# Redesigning a minibinder against an actinomycete hemerythrin domain

The target was a hemerythrin domain-containing protein from Actinomycetes, possibly a single domain of a longer chain.

Target sequence: MASDAVTLIMNDHRLMESMFEQVQAGEGDRRALVEEIAARLTAHARAEEKKVYPALARAEPSEKDEVHHGVDEHHEAEELLEKVMQNLDSPKFDQMFSEFAQAVKHHVEEEESEILPALRDAVDRSTLEQLGDEFMRARLAELRSAGYDSDDEHAAAYDKGRSDLTEATRDELYEMAKEADISGRSTMNKDELAESLRRER

The site lay on its helices, where lysines, arginines and histidines mingled with a few nonpolar side chains. The 87-residue minibinder met it mainly through helix 3, assisted by the following loop and helix 4.

Starting binder: MTREEEFEEFFEELRRRSAPFFPDEEARDRYFAAIRPVLRALFERRAAAGELPFTEDELEDLEDLVELASLVYDDPEEAAAHFRRVV

Structure prediction before any mutation:
Amino acid sequence: MASDAVTLIMNDHRLMESMFEQVQAGEGDRRALVEEIAARLTAHARAEEKKVYPALARAEPSEKDEVHHGVDEHHEAEELLEKVMQNLDSPKFDQMFSEFAQAVKHHVEEEESEILPALRDAVDRSTLEQLGDEFMRARLAELRSAGYDSDDEHAAAYDKGRSDLTEATRDELYEMAKEADISGRSTMNKDELAESLRRER
Amino acid sequence: MTREEEFEEFFEELRRRSAPFFPDEEARDRYFAAIRPVLRALFERRAAAGELPFTEDELEDLEDLVELASLVYDDPEEAAAHFRRVV
């Protein structure tokens, strides 16, 4: 069964929220995660603005003000994230990222409560599925231009950063440390090898 | 063909594609006058990067952006500001 634009947009919201939680928990590489969030937020916003919002505004003109507001909220979120990216090492990072995440949360709540139901009501199922295809195509094009090939790239990178080191055996971590030329590796236990690899990565 | 002639062909093609989004020629002319500097900047960036000509998909993306802005913004200068941000 083909996914539709509403389902695909909501799935992407959940992916971004998961990434926000990783940053706020201090998991993974902060710079890498924030850069990926920026690429994904931009791709999501552009795909909506190019394919989804125009379709809603045409099908239901009474939603034009809400579409306008949604575009403004994309811009606001992108500006906040730009400031976050300029302050990755700042003692104010947590506060700035929280403000960004709240701006996105507010936008997502409004979109899922008004824009997405209005879209679902304004077009038939076939059109909603076509918009889903168009959204994904536009989104993937934006992600590729930013250096990200697919949604699976983030999931694999997240799992690799956590699974490769936390679930790896000592012998596996030793081989990774050997390839990384980590000195003292022969005397390290499993936890020490994992910690050394995290510092190198 | 000169660089200026290439830009004018691109500009007129996008302007032509966008005709359905405007109630009349005057509205379209005002809008395209407002975004012309933004389109020029985009064109020059593409030329510098060796990424000309625009593909059909890229022209469709630009056409979609024109449509959104024409639906949402009453003021062509607001539309131009949004266009500048996203291209």

All structures and binding effects described here came from prediction, with nothing measured at the bench. Each design modified the baseline, the best sequence up to that point. Replaced residues always belong to the binder, and the partners they touch to the target.

## 1. Leu71 to Glu

Leu71, on helix 3, rested against the target's Pro54 and Ala57. With glutamate there, the design scored far below the baseline. The model could no longer place the binder reliably, probably because a charged carboxylate was a poor cover for these nonpolar residues.

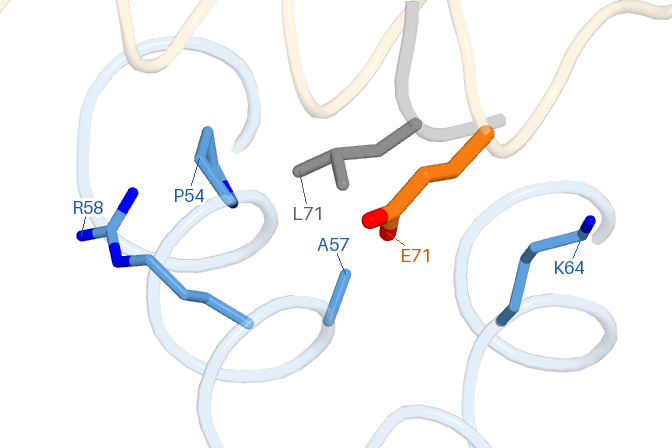
Leu71 to Glu near target Pro54, Ala57, Arg58 and Lys64, with the old side chain gray, the new one orange and target residues blue. These views use one predicted model apiece and draw its polar contacts as dashes; the text goes by what most predictions agree on, which may be fewer bonds.

## 2. Asp61 to Glu

Asp61, earlier on helix 3, lay against Lys50 and formed a salt bridge with it. Lengthening it to glutamate was predicted to diminish binding. Glu61 only grazed Lys50 and lost the bridge, suggesting that the right charge was of little use on too long a side chain.

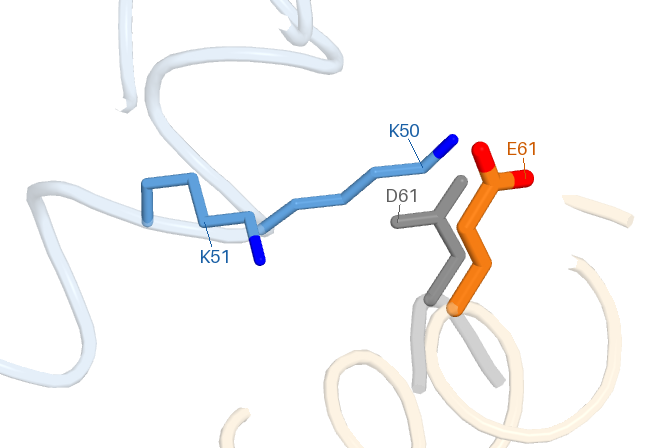
Asp61 to Glu beside target Lys50 and Lys51.

## 3. Asp61 to Gln and Arg85 to Lys

These replacements altered the same Lys50 partner and, on helix 4, an arginine that touched and hydrogen-bonded to His75. The pair scored below the baseline. Gln61 made a hydrogen bond to Lys50 in place of the salt bridge, while Lys85 touched His75 without bonding to it. Either change might have been responsible, and a new bridge from binder Asp74 to target Lys64 did not compensate.

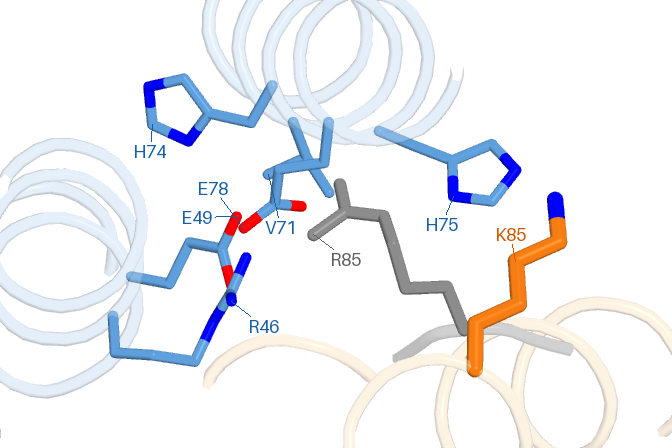
Arg85 to Lys, with target residues including His75 and Glu78.

## 4. Arg85 to His

Here the arginine bonded to His75 was replaced on its own. Predicted binding was essentially unchanged. His85 touched and hydrogen-bonded to both His75 and the target's Glu78, so it apparently served as an equivalent polar partner. The baseline kept arginine.

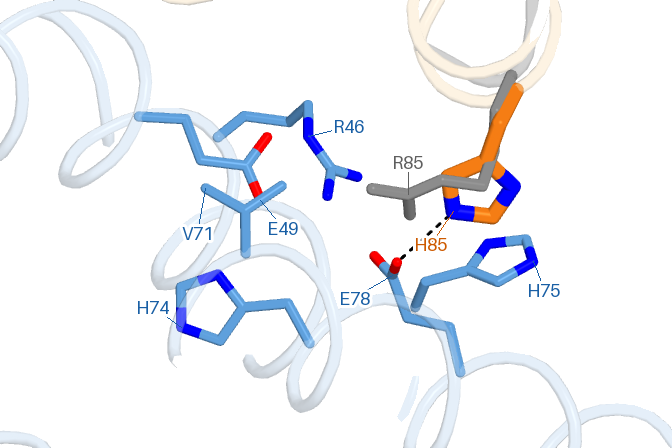
Arg85 to His near target His75 and Glu78.

## 5. Glu51 to Arg and Val72 to Ile

Glu51 sat in a loop with no lasting target contact, while Val72, on helix 3, leaned on Val67 and His68. Together the replacements scored above the baseline, and both were carried forward.

Arg51 also stayed clear of the target. Ile72 kept the valine's partners, reached Val71 and made a backbone hydrogen bond to His68. Elsewhere, binder Asp61 gained a salt bridge to Arg137, and binder Asp64 stopped touching Lys50. Fuller coverage of the nonpolar patch was a plausible cause, though neither replacement was tested alone.

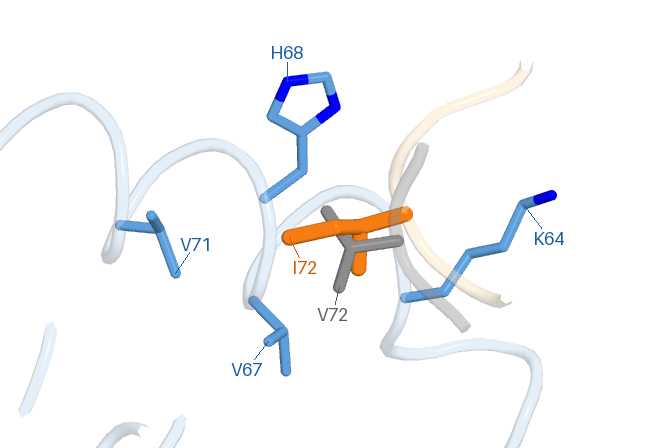
Val72 to Ile among target Lys64, Val67, His68 and Val71.

## 6. Asp61 to Ser

In the new baseline, Asp61 touched Lys50 and formed salt bridges with Lys51 and Arg137. Serine was predicted to boost binding greatly, and this design became the baseline.

Ser61 gave up the bridges but lay against Lys50 and hydrogen-bonded to it. Binder Asp64 regained Lys50 and Leu71 settled against Pro54 and Arg58, although Ile72 lost its backbone bond. Since glutamine had also bonded to Lys50, the likely advantage was serine's small size, which may have let helix 3 seat better.

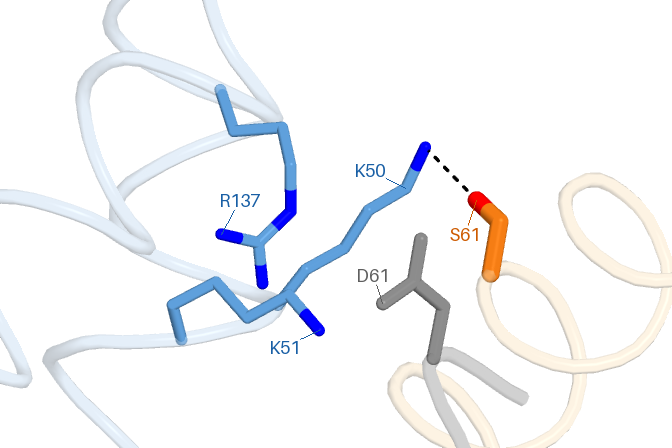
Asp61 to Ser near target Lys50, Lys51 and Arg137.

## 7. Leu65 to Gln and Asp74 to Glu

Leu65, on helix 3, touched Lys50, and Asp74, in the following loop, formed a salt bridge with Lys64. The design scored about level with the baseline and was not kept. Gln65 retained Lys50 and added a hydrogen bond to Glu49, whereas Glu74 had no stable partner. The contacts from Ser61 to Lys50 and Glu67 to Arg58 loosened, and binder Glu78 lost a hydrogen bond to His68. Gains and losses may have balanced.

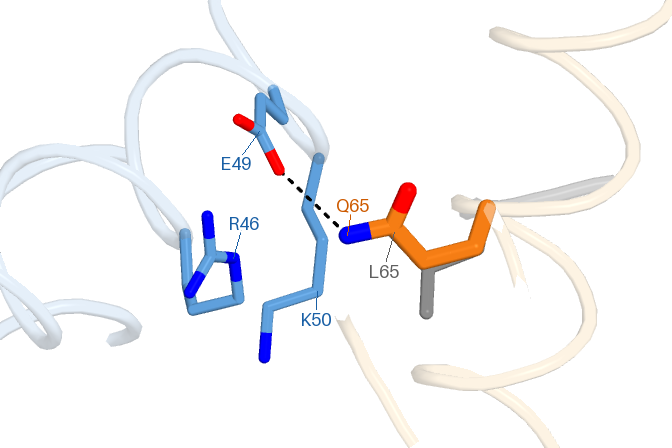
Leu65 to Gln beside target Arg46, Glu49 and Lys50.

## 8. Ser61 to Asp and Tyr73 to Met

Ser61 was hydrogen-bonded to Lys50, and the loop residue Tyr73 rested on His68. This combination was predicted to diminish binding. Asp61 bridged to Lys50 and Lys51, but Met73 merely brushed His68 and Val71. Binder Ile72 lost Val71 while recovering its backbone bond, and the Asp74 bridge disappeared. Design 6 suggested that giving up serine contributed, leaving methionine's share uncertain.

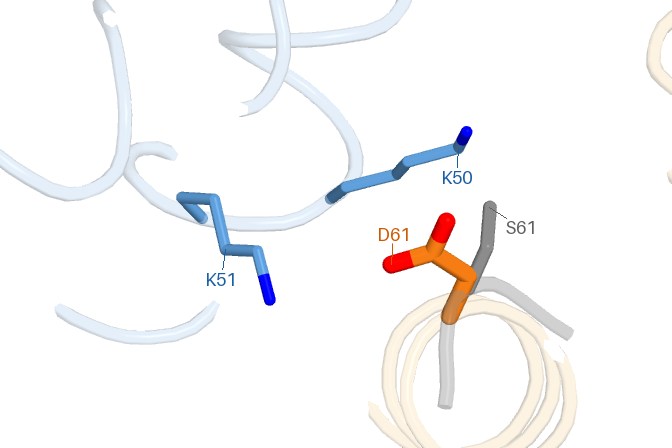
Ser61 to Asp beside target Lys50 and Lys51.

## 9. Leu65 to Gln

The leucine touching Lys50 was now the only residue replaced. Predicted binding hardly moved, and leucine stayed. Gln65 again touched Lys50 and bonded to Glu49, while Ser61 fitted less closely against Lys50. The position evidently tolerated a polar side chain, and comparison with design 7 implied that Asp74 to Glu had mattered little.

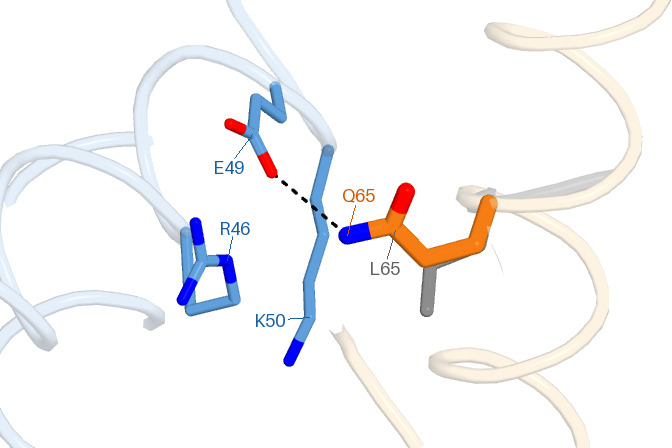
Leu65 to Gln near target Arg46, Glu49 and Lys50.

## 10. Ala27 to Thr and Glu56 to Asp

Neither Ala27, on helix 2, nor Glu56, on helix 3, had a consistent target partner. The design scored above the baseline and took its place. Both new residues were likewise out of steady contact, so the interface offered no explanation for the gain.

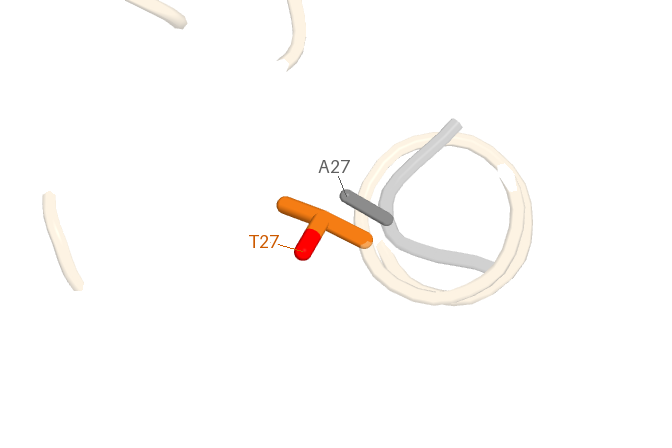
Ala27 to Thr, with no target residue near enough to draw.

## 11. Leu71 to Pro

By now Leu71 covered Pro54, Ala57 and Arg58. Proline there was predicted to diminish binding severely, and no dependable arrangement of the complex emerged. As with glutamate, the leucine's nonpolar reach was gone, and proline, lacking a backbone NH, may also have distorted helix 3.

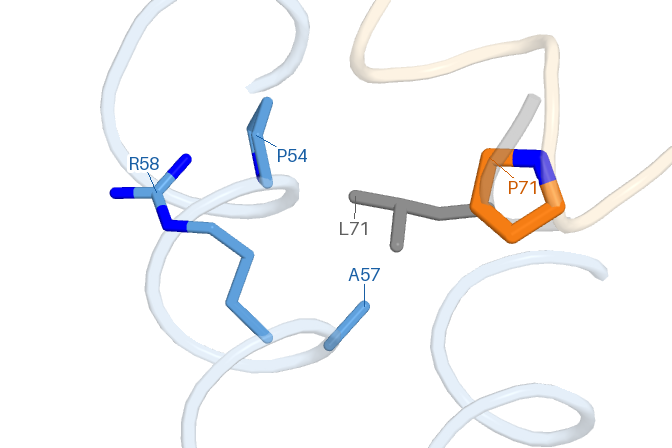
Leu71 to Pro, overlaid on the earlier design's pose, near target Pro54, Ala57 and Arg58.

## 12. Leu68 to Tyr and Leu71 to Ile

Leu68, on helix 3, nestled against Glu49, Tyr53 and Pro54, a turn away from Leu71 on Pro54, Ala57 and Arg58. Replacing both put the design far below the baseline.

Tyr68 touched Lys50 and Pro54 but left Glu49 and Tyr53. Ile71 lost Ala57 and made a backbone hydrogen bond to Lys64. Binder Ser61 let go of Lys50, and Glu60 lost its bridge to Lys51, despite new contacts from Ile72 and Arg85. The bulkier ring, the altered branching, or both probably spoiled the fit.

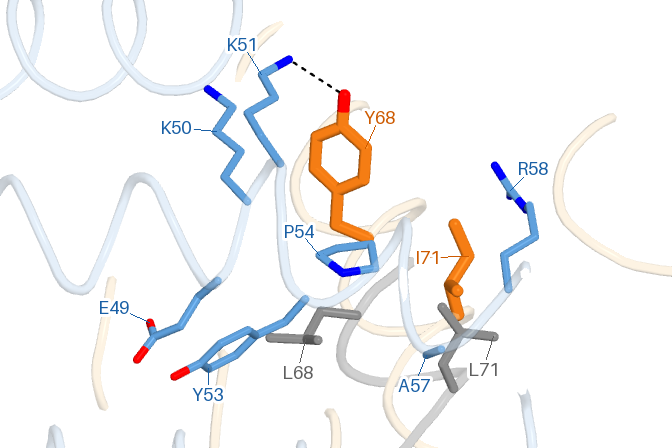
Leu68 to Tyr and Leu71 to Ile, with target residues including Tyr53, Pro54, Ala57 and Arg58.

## 13. Leu68 to Ala and Glu78 to Gln

This design shortened the leucine lying against Glu49, Tyr53 and Pro54, and neutralized a helix 4 glutamate that skimmed His68. It scored below the baseline. Ala68 reached only Pro54, and Gln78 had no regular partner. The binder shifted, bringing Ile72 onto Tyr53 and Pro54 and breaking the links from Glu60 and Ser61 to the lysines. It may have moved to fill the leucine's space, though that replacement was not isolated.

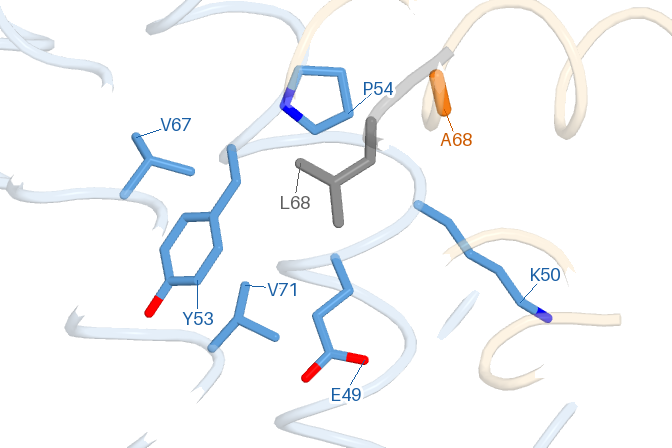
Leu68 to Ala, with target residues including Glu49, Tyr53 and Pro54.

## 14. Asp64 to Tyr

Asp64, on helix 3, lay against Lys50 and Lys51 and formed a salt bridge with the latter. Tyrosine was predicted to diminish binding sharply. The ring still touched both lysines, but the bridge vanished, as did that of binder Glu60, while Ser61 and Glu67 fitted less closely. Lost charge and added bulk probably both counted.

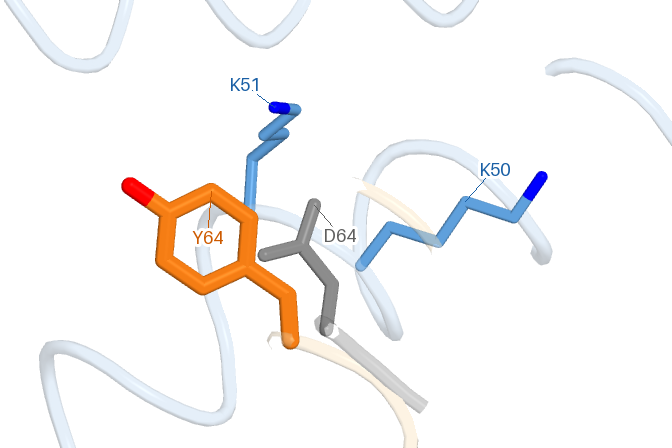
Asp64 to Tyr beside target Lys50 and Lys51.

## 15. Asp64 to Thr and Glu67 to Ala

Asp64 bridged to Lys51, while Glu67, a turn further along, touched Pro54 and bridged to Arg58. Without these acids the design scored far below the baseline, and its docking position was uncertain. Removing negative charge opposite a basic surface was the likely cause, although the replacements could not be judged separately.

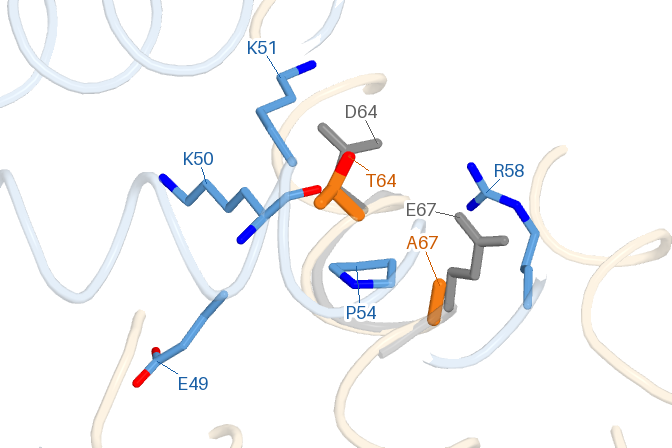
Asp64 to Thr and Glu67 to Ala, overlaid on the earlier design's pose, with target residues including Lys50, Lys51 and Arg58.

## 16. Thr27 to Arg and His82 to Phe

Thr27 had no persistent target contact, and His82, on helix 4, only glanced off Glu49 and Val71. A large drop in binding was predicted for the pair. Arg27 remained off the interface, while Phe82 pressed more fully against both of the histidine's neighbors. A nonpolar ring beside a carboxylate may have been unfavorable, but the contacts did not settle the cause.

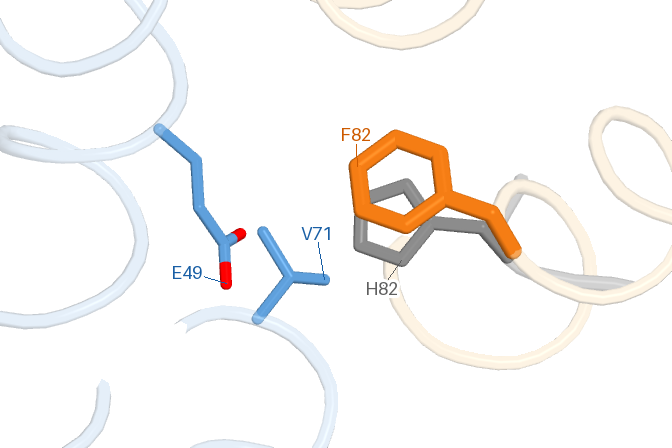
His82 to Phe beside target Glu49 and Val71.

## The final binder and what the target favored

Design 10 was the best overall, scoring far above the start with a confidently predicted interface. It carried Ala27 to Thr, Glu51 to Arg, Glu56 to Asp, Asp61 to Ser and Val72 to Ile.

Final binder: MTREEEFEEFFEELRRRSAPFFPDEETRDRYFAAIRPVLRALFERRAAAGRLPFTDDELESLEDLVELASLIYDDPEEAAAHFRRVV

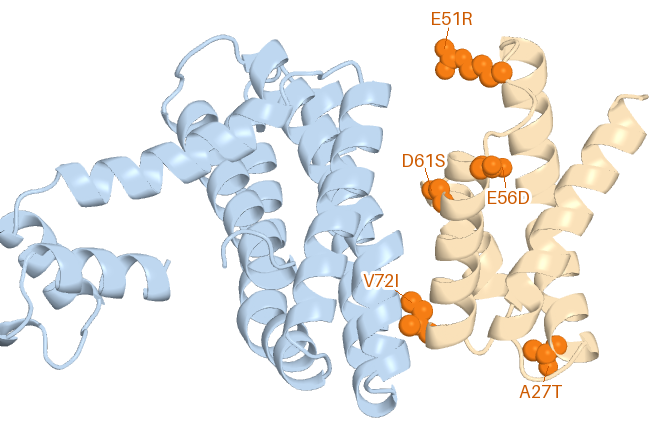
The final complex, with the target pale blue, the binder pale orange and side chains differing from the start as orange spheres.

The predictions favored an interface carried by helix 3, with an aliphatic center: Leu68 and Leu71 over the target's Tyr53, Pro54 and Ala57, and Ile72 over Val67, His68 and Val71. Beside it, they favored acidic Glu60, Asp64 and Glu67 opposite target Lys51 and Arg58, and a small, polar serine at 61 against Lys50. The edges appeared more forgiving, accepting leucine or glutamine at binder position 65 and arginine or histidine at 85.

The computed results argued against charge or proline at binder position 71, longer side chains at 61, and a bulky neutral ring at 64. From paired replacements alone, they also cautioned against resizing Leu68, removing the acids at 64 and 67 together, or combining Arg27 with Phe82.